# Fitting an antibody to a DUF4170 domain-containing protein

A tryptophan on a helix is the most distinctive residue of this site on a bacterial DUF4170 domain-containing protein. Its broad ring lies near a second tryptophan, with strands and loops completing the surface. The binder is an antibody Fv. Every structure and binding effect described here is computed, not measured.

Target sequence: MTRYWVVGGEYQDTQFDQPAPGTAVRRFGPYDSREDAKAKWQELAWSTVDNAHARFRIEAEKDQSPQSFWVVGGSYRDTSFREPASGKEQWFGPFESYDEAKAEWQKRAWATVDDAMSRFRIEILNGTERPKGA

Starting design: VH: QVQLQQSGAELMKPGASVKISCKSTGYTSSYDTIEWIKQRPGHGLEWIGEIIPAFSFANYNEKFKGKATFTADTSSNTAYMQLSSLTFEDSAVYYCARVGQTRSPGIMAYWGQGTSVTVSS VL: DIVMTQSPSSLSASLGGRVTITCKASQDIERYLGWYQHRPGKGPRLLIHYGSRLHPGIPSRFSGGGSGRDYSFNISNLEPEDIATYYCLQVSKGNTFGGGTKLEIK

The two are predicted to dock like this:
């Protein structure tokens, strides 16, 4: 679940990198949706419309859900690698670590190195995402 | 045909931060891994870490955690490395590299020209 | 972490001669290893990948071999442009460069 914050305040100048003397960057939230954060952002933006040194932005909270790593690809119809030859890309995984996925990727890439129509990539899914075509 | 162009040399003071860019041209994909490498004068090549731009997924050599931060802008095909809290030991040439896809899978096949960072008082 | 031990750290050879450089990995790296040439003022250049596979456009006087933990790299018929530092790189787990071998031609 992604949470959102509205972050900002009054800054020393219009570079918006250092807070004005005697002030600190302010944080409002968390909000469960970007729309709720936007509502707060608009309120703050309008309340400070006459202050050229005031600026606010919406920040998404860092996603802390476990990642899964996948090796995806196979044989394609041509070297644009847009259309799988068999209709669907192959998905190998999930892997808990990048290192495990990289090892599988290397294995498959080298096994098909002489096939110009084969290509593989690493896909990283967040914990609730499901593989396409699974 | 893939080419990597790095930003120019930097002269920095201790304690500052610097951001180095690496722009890819030619056929590229945001799924391709971009590698970062350090070479101090009189020393060999040292792997700093890597980023997959499509996911903003960075994997760091433990030695450089807290020192280096990777970002990427997929719309401009540009990867960035920021070095923080610079010390004299950060004086080096820094390279970016792109991992090969077809004839050299998994190996750093394409390299930038290098960016010299000099940290002096 | 995989440690790469590259030998020798420097060597000197004659034009037209032959040199051998070795890398030993701290564990089996399954030939996921490349060899690079690094000339001053330029980016490194890939010569050999997958332990022994010649990169396109590289002269056949460059060669590599080995498996498991033990890898070798050879240059035959040395030319003046071969003056460089040479590195192995393992990419099996993480990425680790060997310490480098500085080649001079006397």
């Amino acid at each position: 679940m992604t949470r959102y914050w509205v972050v900002g305040g009054e800054y020393q100048d219009t570079q918006f990198d250092q807070p004005a003397p005697g002030t600190a960057v302010r944080r409002f939230g968390p909000y469960d949706s970007r729309e709720d954060a936007k509502a707060k952002w608009q309120e703050l933006a309008w309340s400070t419309v006459d202050n050229a040194h005031a600026r606010f932005r919406i920040e998404a909270e860092k996603d802390q859900s476990p990642q899964s790593f996948w090796v995806v690809g196979g044989s394609y119809r041509d070297t644009s690698f847009r259309e799988p030859a068999s209709g669907k890309e192959q998905w190998f995984g999930p892997f808990e670590s990048y290192d495990e996925a990289k090892a599988e990727w290397q294995k498959r890439a080298w096994a098909t190195v002489d096939d110009a129509m084969s290509r593989f990539r690493i896909e990283i899914l967040n914990g609730t995402e499901r593989p396409k075509g699974a | 045909q893939v080419q990597l162009q790095q930003s120019g040399a930097e002269l920095m003071k201790p304690g500052a931060s610097v951001k180095i860019s690496c722009k890819s041209t030619g056929y590229t994909s945001s799924y391709d891994t971009i590698e970062w490498i350090k070479q101090r004068p009189g020393h060999g090549l040292e792997w700093i870490g890597e980023i997959i731009p499509a996911f903003s997924f960075a994997n760091y050599n433990e030695k450089f955690k807290g020192k280096a931060t990777f970002t990427a802008d997929t719309s401009s095909n540009t990867a960035y490395m920021q070095l923080s809290s610079l010390t004299f030991e950060d004086s080096a040439v820094y390279y970016c590299a792109r991992v090969g896809q077809t004839r050299s899978p998994g190996i750093m096949a394409y390299w930038g020209q290098g960016t010299s960072v000099t940290v002096s008082s | 972490d995989i440690v790469m031990t590259q030998s020798p750290s420097s060597l000197s050879a004659s034009l037209g001669g032959r040199v051998t450089i070795t890398c030993k990995a701290s564990q089996d790296i399954e030939r996921y290893l490349g060899w690079y040439q690094h000339r001053p003022g330029k980016g490194p250049r890939l010569l050999i990948h997958y332990g022994s596979r010649l990169h396109p456009g590289i002269p056949s006087r460059f060669s590599g071999g080995g498996s498991g933990r033990d890898y070798s790299f050879n240059i035959s018929n040395l030319e003046p442009e071969d003056i460089a530092t040479y590195y192995c790189l393992q990419v099996s787990k993480g990425n680790t460069f060997g310490g480098g071998t500085k080649l001079e031609i006397k």

Numbering runs sequentially along each chain, without an antibody numbering scheme. Binder residues are marked heavy-chain or light-chain, and unmarked residues belong to the target. Each design is made from, and compared with, the best so far, called the incumbent.

## Heavy-chain F57N

Heavy-chain Phe57, in CDR-H2, rests against the target's Phe69, Tyr98 and Ile124. What happens with asparagine there?

Result: The design comes out far behind in the prediction, and no reliable binding arrangement emerges. A small polar amide is probably a poor replacement for a ring covering three largely hydrophobic side chains.

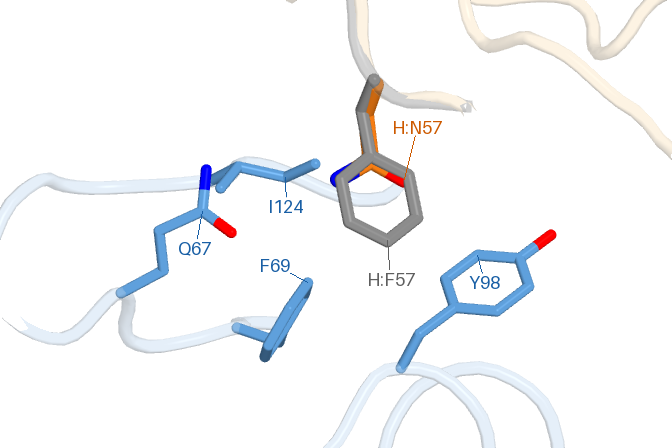
Heavy-chain F57N overlaid on the earlier pose, with the old side chain gray, the new one orange, and target Gln67, Phe69, Tyr98 and Ile124 blue. The close-ups each come from a single predicted structure, whose polar contacts are dashed; a bond that most other predictions lack is treated as absent in the text.

## Heavy-chain F55H and Q101M

Heavy-chain Phe55 lies against Glu123 and Ile124, while heavy-chain Gln101, in CDR-H3, only grazes Trp105, Arg119 and Phe120. How do histidine and methionine compare?

Result: This design is superior by the score and becomes the incumbent. Heavy-chain His55 keeps the packing and adds hydrogen bonds to Glu123 and the Ile124 backbone. Heavy-chain Met101 settles against Trp105, Arg119 and Arg121, and heavy-chain Thr102 now meets Arg119. A polar ring plausibly suits the acidic strand, and methionine the arginines' hydrocarbon stems, but their contributions cannot be separated.

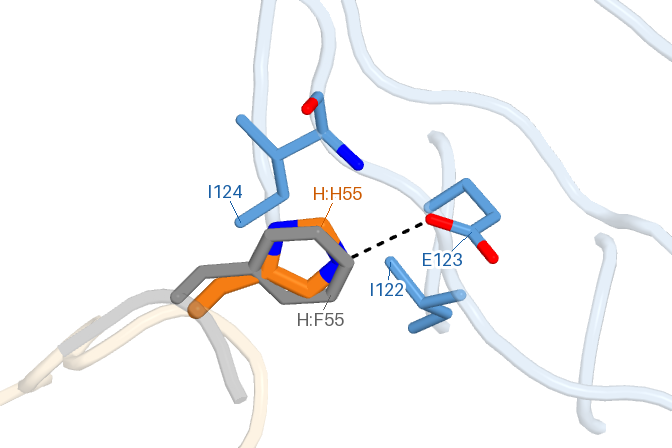
Heavy-chain F55H beside target Ile122, Glu123 and Ile124.

## Light-chain V91W

Light-chain Val91, in CDR-L3, hydrogen-bonds to Gln106 through its backbone. What does tryptophan do here?

Result: The prediction puts it behind. The new ring only brushes Gln106 and Trp110, the backbone bond disappears, and light-chain His49 loses Trp110. The bulk may disturb the local fit, despite a new salt bridge between heavy-chain Glu50 and Lys102.

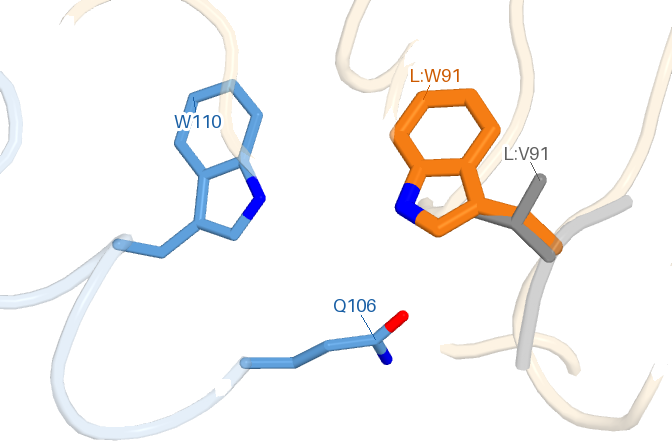
Light-chain V91W near target Gln106 and Trp110.

## Heavy-chain H55Y and M101R, light-chain S92N

Heavy-chain His55 bonds to Glu123 and Ile124, heavy-chain Met101 contacts Trp105 and both arginines, and light-chain Ser92 skims Gln106. How do tyrosine, arginine and asparagine fare in their places?

Result: The combination is inferior by the score. Heavy-chain Tyr55 lacks the Ile124 backbone bond, heavy-chain Arg101 loses Arg121, and heavy-chain Tyr31 no longer hydrogen-bonds to Glu123. Light-chain Asn92 stays peripheral. Positive charge beside two target arginines may add to the cost.

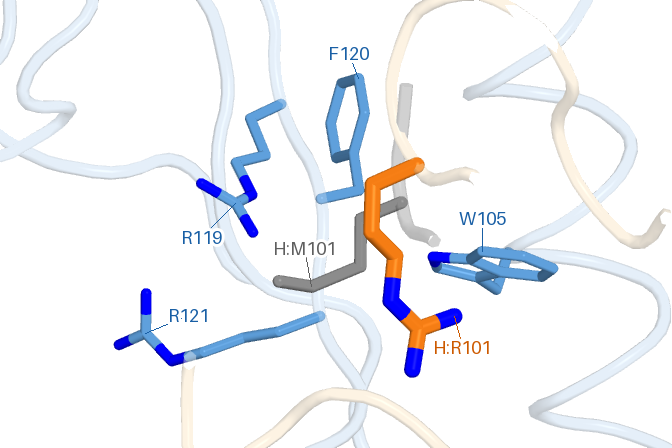
Heavy-chain M101R with target Trp105, Arg119, Phe120 and Arg121.

## Heavy-chain G100V

Heavy-chain Gly100 makes only glancing contact with Trp105. Does adding a valine side chain matter?

Result: The design comes out level in the prediction, so the incumbent stays. Valine hardly reaches Trp105 either, suggesting that it adds little to the interface.

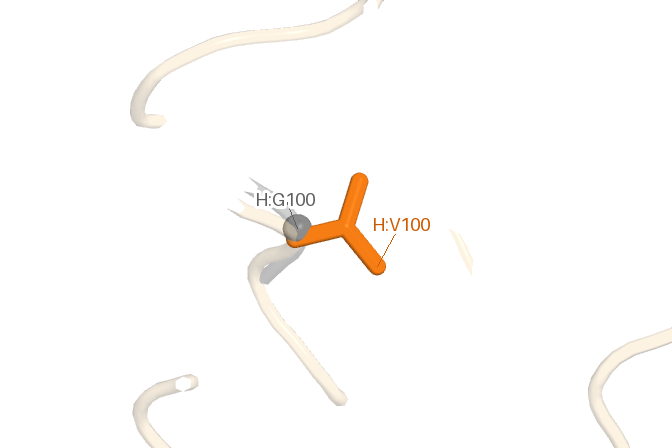
Heavy-chain G100V, with no target residue close enough to be drawn.

## Heavy-chain Y31E and G106S, light-chain Y32N

Heavy-chain Tyr31, in CDR-H1, lies against Arg121 and Glu123, hydrogen-bonding to the latter. Heavy-chain Gly106 grazes Trp105 and Gln106, and light-chain Tyr32, in CDR-L1, covers Gln106 and Trp110. What follows from glutamate, serine and asparagine?

Result: The design falls behind in the prediction. Heavy-chain Glu31 brings like charge near Glu123, and light-chain Asn32 makes only faint contact. Heavy-chain Ser106 packs against Trp105 and Gln106, and CDR-L3 gains hydrogen bonds to Lys102. However, the bonds from heavy-chain His55 to Ile124 and from the heavy-chain Pro105 backbone to Trp110 vanish. Repulsion and lost aromatic packing could both contribute.

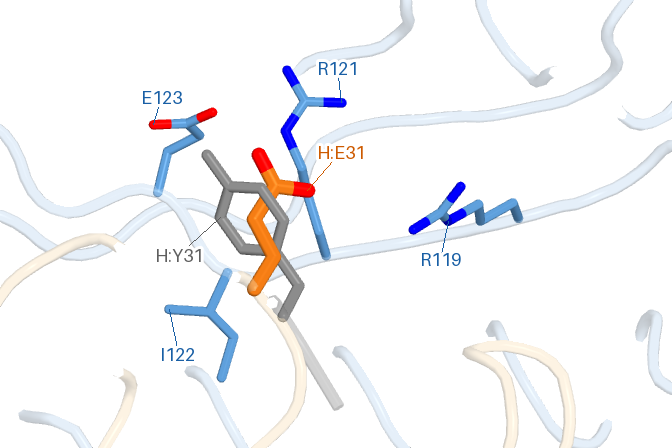
Heavy-chain Y31E near target Arg119, Arg121, Ile122 and Glu123.

## Heavy-chain N59Y and G100Q, light-chain N95P

Heavy-chain Asn59 rests on Tyr98, while heavy-chain Gly100 and light-chain Asn95 just brush Trp105 and Lys102, respectively. Where do tyrosine, glutamine and proline leave the design?

Result: It is about even by the score and is not carried forward. Heavy-chain Tyr59 keeps Tyr98 and adds packing and a hydrogen bond with Asp99. Heavy-chain Gln100 remains marginal, and light-chain Pro95 has no lasting contact. The contacts do not explain why these additions bring no gain.

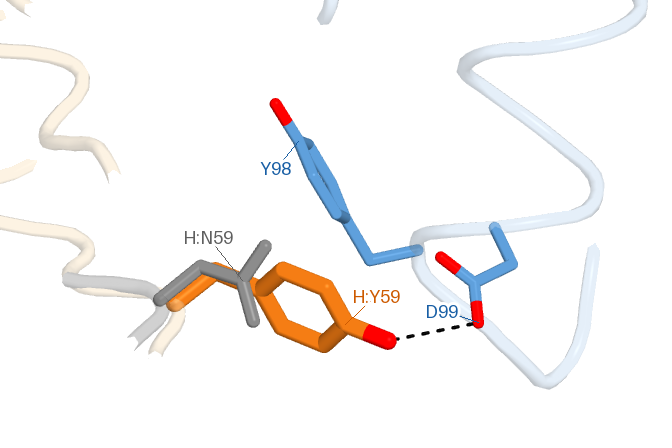
Heavy-chain N59Y beside target Tyr98 and Asp99.

## Heavy-chain H55G, S104K and P105H

Heavy-chain His55 engages Glu123 and Ile124, and heavy-chain Ser104 skims Trp110. Heavy-chain Pro105 nestles among Trp105, Ala109, Trp110 and Val113, with its backbone bond to Trp110. What do glycine, lysine and histidine produce?

Result: The design is far inferior by the score, and its placement on the target is uncertain. Removing the histidine side chain and replacing a compact proline in a hydrophobic niche may disrupt two regions at once, though no single substitution can be blamed.

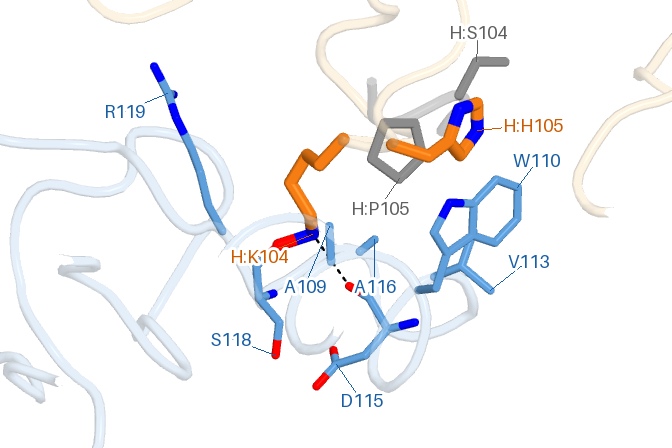
Heavy-chain P105H and S104K near target Ala109, Trp110, Val113 and Arg119.

## Heavy-chain I52M

Heavy-chain Ile52, in CDR-H2, has only slight contact with Tyr98. How does methionine compare?

Result: It comes out ahead in the prediction, giving a new incumbent. Heavy-chain Met52 packs against Ile122, although heavy-chain Glu50 stops packing against Tyr98. The longer, flexible side chain probably reaches hydrophobic surface that branched isoleucine cannot.

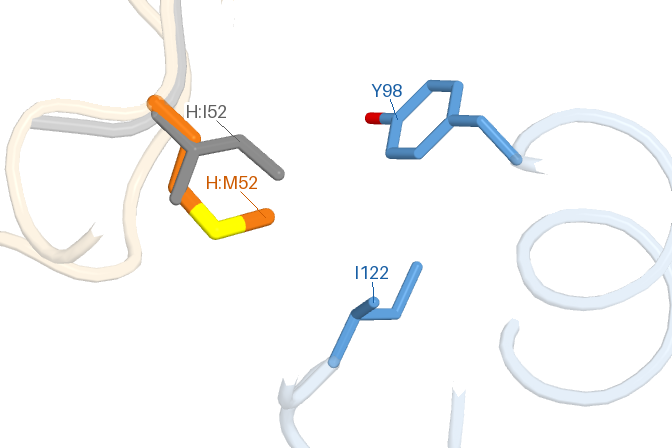
Heavy-chain I52M with target Tyr98 and Ile122.

## Heavy-chain G106A and light-chain V91I

Heavy-chain Gly106 grazes Trp105 and Gln106, and light-chain Val91 has its backbone bond to Gln106. What does an extra carbon on each do?

Result: The pair is inferior by the score. Heavy-chain Ala106 meets both tryptophans, and light-chain Ile91 keeps the bond while packing against Gln106. Yet heavy-chain Pro105 loses Trp105, Ala109 and its hydrogen bond to Trp110. That bond also vanishes in the serine design, suggesting that a side chain at heavy-chain position 106 displaces the proline.

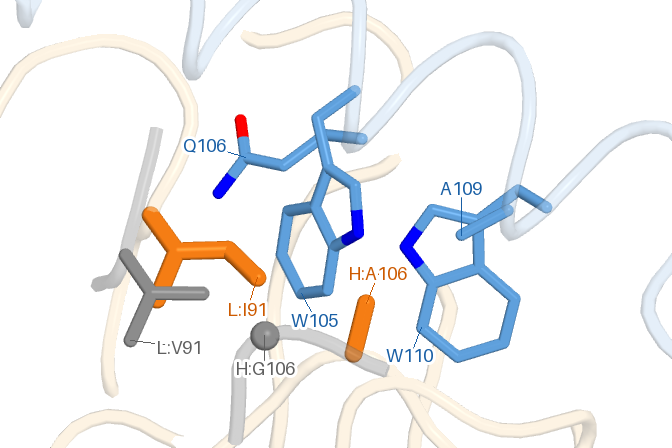
Light-chain V91I and heavy-chain G106A with target Trp105, Gln106, Ala109 and Trp110.

## Light-chain S92P

Light-chain Ser92 sits at the fringe of Gln106. What is the effect of proline?

Result: This design comes out behind in the prediction. Proline makes no persistent contact, light-chain Val91 loses its bond to Gln106, and heavy-chain Met101 leaves Trp105. Its constrained backbone may reshape CDR-L3, at a cost that a new heavy-chain Pro105 bond to Gln106 does not repay.

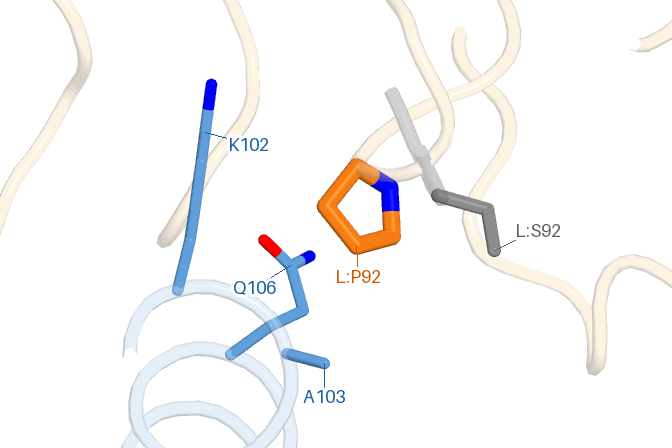
Light-chain S92P near target Lys102, Ala103 and Gln106.

## Heavy-chain Y31F, light-chain Y32K and V91Y

Heavy-chain Tyr31 contacts Arg121 and bonds to Glu123, light-chain Tyr32 covers Gln106 and Trp110, and light-chain Val91 bonds to Gln106. How do phenylalanine, lysine and tyrosine perform?

Result: The prediction places the design far behind. Heavy-chain Phe31 still packs but has no hydroxyl for Glu123. Light-chain Lys32 hydrogen-bonds to Gln106 but gives up Trp110, while light-chain Tyr91 keeps the backbone bond. Heavy-chain Met101 and Thr102 also lose their arginine contacts, so the damage probably has several sources.

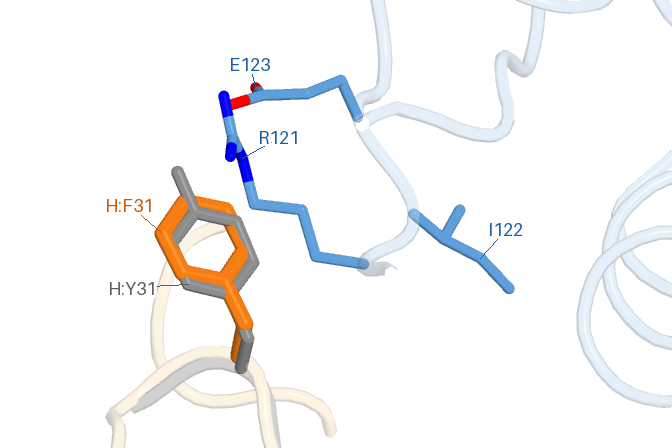
Heavy-chain Y31F beside target Arg121, Ile122 and Glu123.

## Light-chain R53T

Light-chain Arg53, in CDR-L2, lies against Trp110 and forms a salt bridge with Asp114. What changes with threonine?

Result: By the score, the design is inferior. Both contacts disappear, most likely because threonine has neither the reach nor the positive charge.

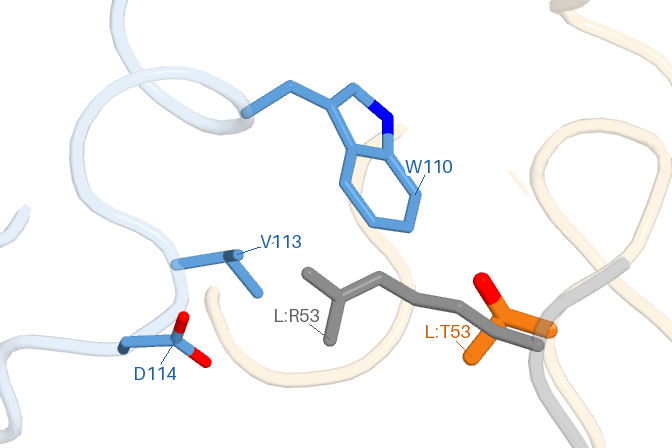
Light-chain R53T near target Trp110, Val113 and Asp114.

## Heavy-chain I107F, light-chain V91I and S92N

Heavy-chain Ile107, in CDR-H3, has no consistent target contact. Light-chain Val91 bonds to Gln106, which light-chain Ser92 skims. How do phenylalanine, isoleucine and asparagine fare together?

Result: They come out ahead in the prediction, and all three enter the incumbent. Heavy-chain Phe107 packs against Trp110, while both light-chain positions keep their previous contacts. The added aromatic packing is a plausible cause, but it is not tested alone. Heavy-chain Glu50 also pairs with Lys102, though that salt bridge appears in several inferior designs too.

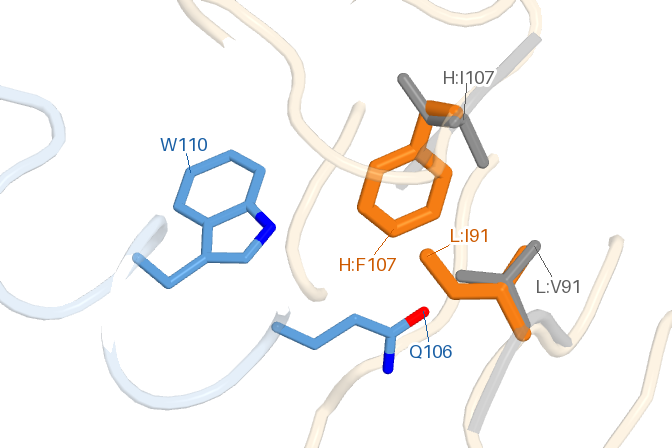
Light-chain V91I and heavy-chain I107F near target Gln106 and Trp110, with the old binder overlaid on the new pose.

## Light-chain Y50F

Light-chain Tyr50, in CDR-L2, leans on Trp110. What happens without its hydroxyl?

Result: The two designs are roughly tied by the score, and tyrosine stays. Phenylalanine makes the same contact, so the ring appears to be sufficient.

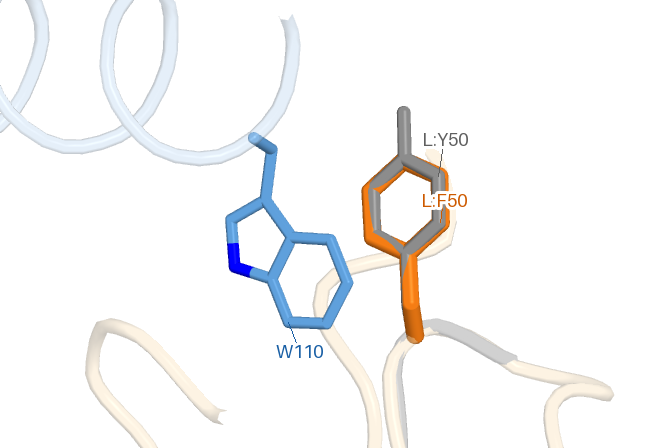
Light-chain Y50F beside target Trp110.

## Light-chain Y32W

Light-chain Tyr32 spans Gln106 and Trp110. How does a larger ring compare?

Result: Tryptophan comes out behind in the prediction. It keeps both contacts and adds Lys107, so the contacts alone leave this outcome unexplained.

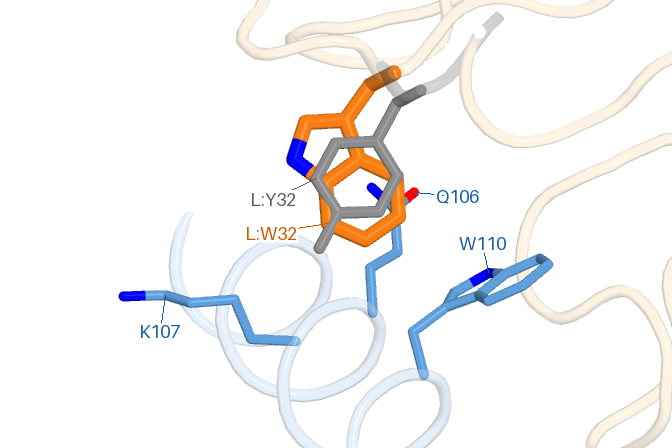
Light-chain Y32W with target Gln106, Lys107 and Trp110.

## What this target wants from a binder

The best design carries heavy-chain I52M, F55H, Q101M and I107F with light-chain V91I and S92N. It comes out far ahead of the start in the prediction, with a confidently modelled interface.

Final design: VH: QVQLQQSGAELMKPGASVKISCKSTGYTSSYDTIEWIKQRPGHGLEWIGEIMPAHSFANYNEKFKGKATFTADTSSNTAYMQLSSLTFEDSAVYYCARVGMTRSPGFMAYWGQGTSVTVSS VL: DIVMTQSPSSLSASLGGRVTITCKASQDIERYLGWYQHRPGKGPRLLIHYGSRLHPGIPSRFSGGGSGRDYSFNISNLEPEDIATYYCLQINKGNTFGGGTKLEIK

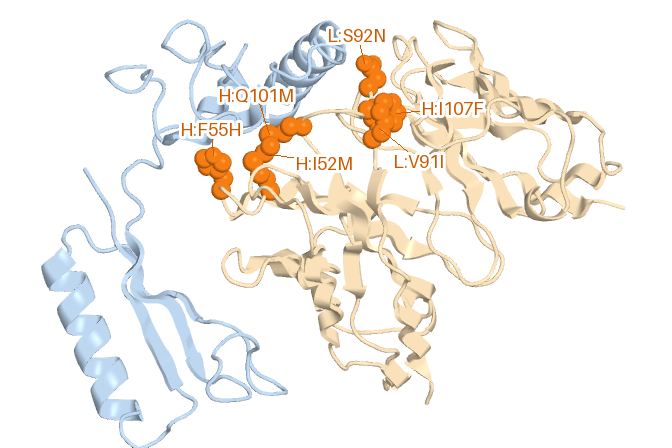
The final complex, with the target pale blue, the binder pale orange and the substituted side chains as orange spheres.

The predictions favor surrounding Trp110 with rings: heavy-chain Pro105 and Phe107, light-chain His49 and Tyr32, and tyrosine or phenylalanine at light-chain position 50. Nearby, they favor light-chain Arg53 for Asp114 and a backbone bond to Gln106 from valine or isoleucine at light-chain position 91.

Across the strands, they favor heavy-chain Phe57 over the Phe69, Tyr98 and Ile124 patch, and heavy-chain Met52 reaching Ile122. Glu123 is served by hydrogen-bonding rings, heavy-chain Tyr31 and His55, while uncharged heavy-chain Met101 fits beside Trp105, Arg119 and Arg121.

The predictions disfavor shortening heavy-chain Phe57 or light-chain Arg53, proline at light-chain position 92, and tryptophan at light-chain positions 32 and 91. Evidence from combined substitutions also argues against like charges near Glu123 or the arginines, and against replacing heavy-chain Pro105 or Gly106. Added contacts do not guarantee a better prediction, especially when they displace existing ones.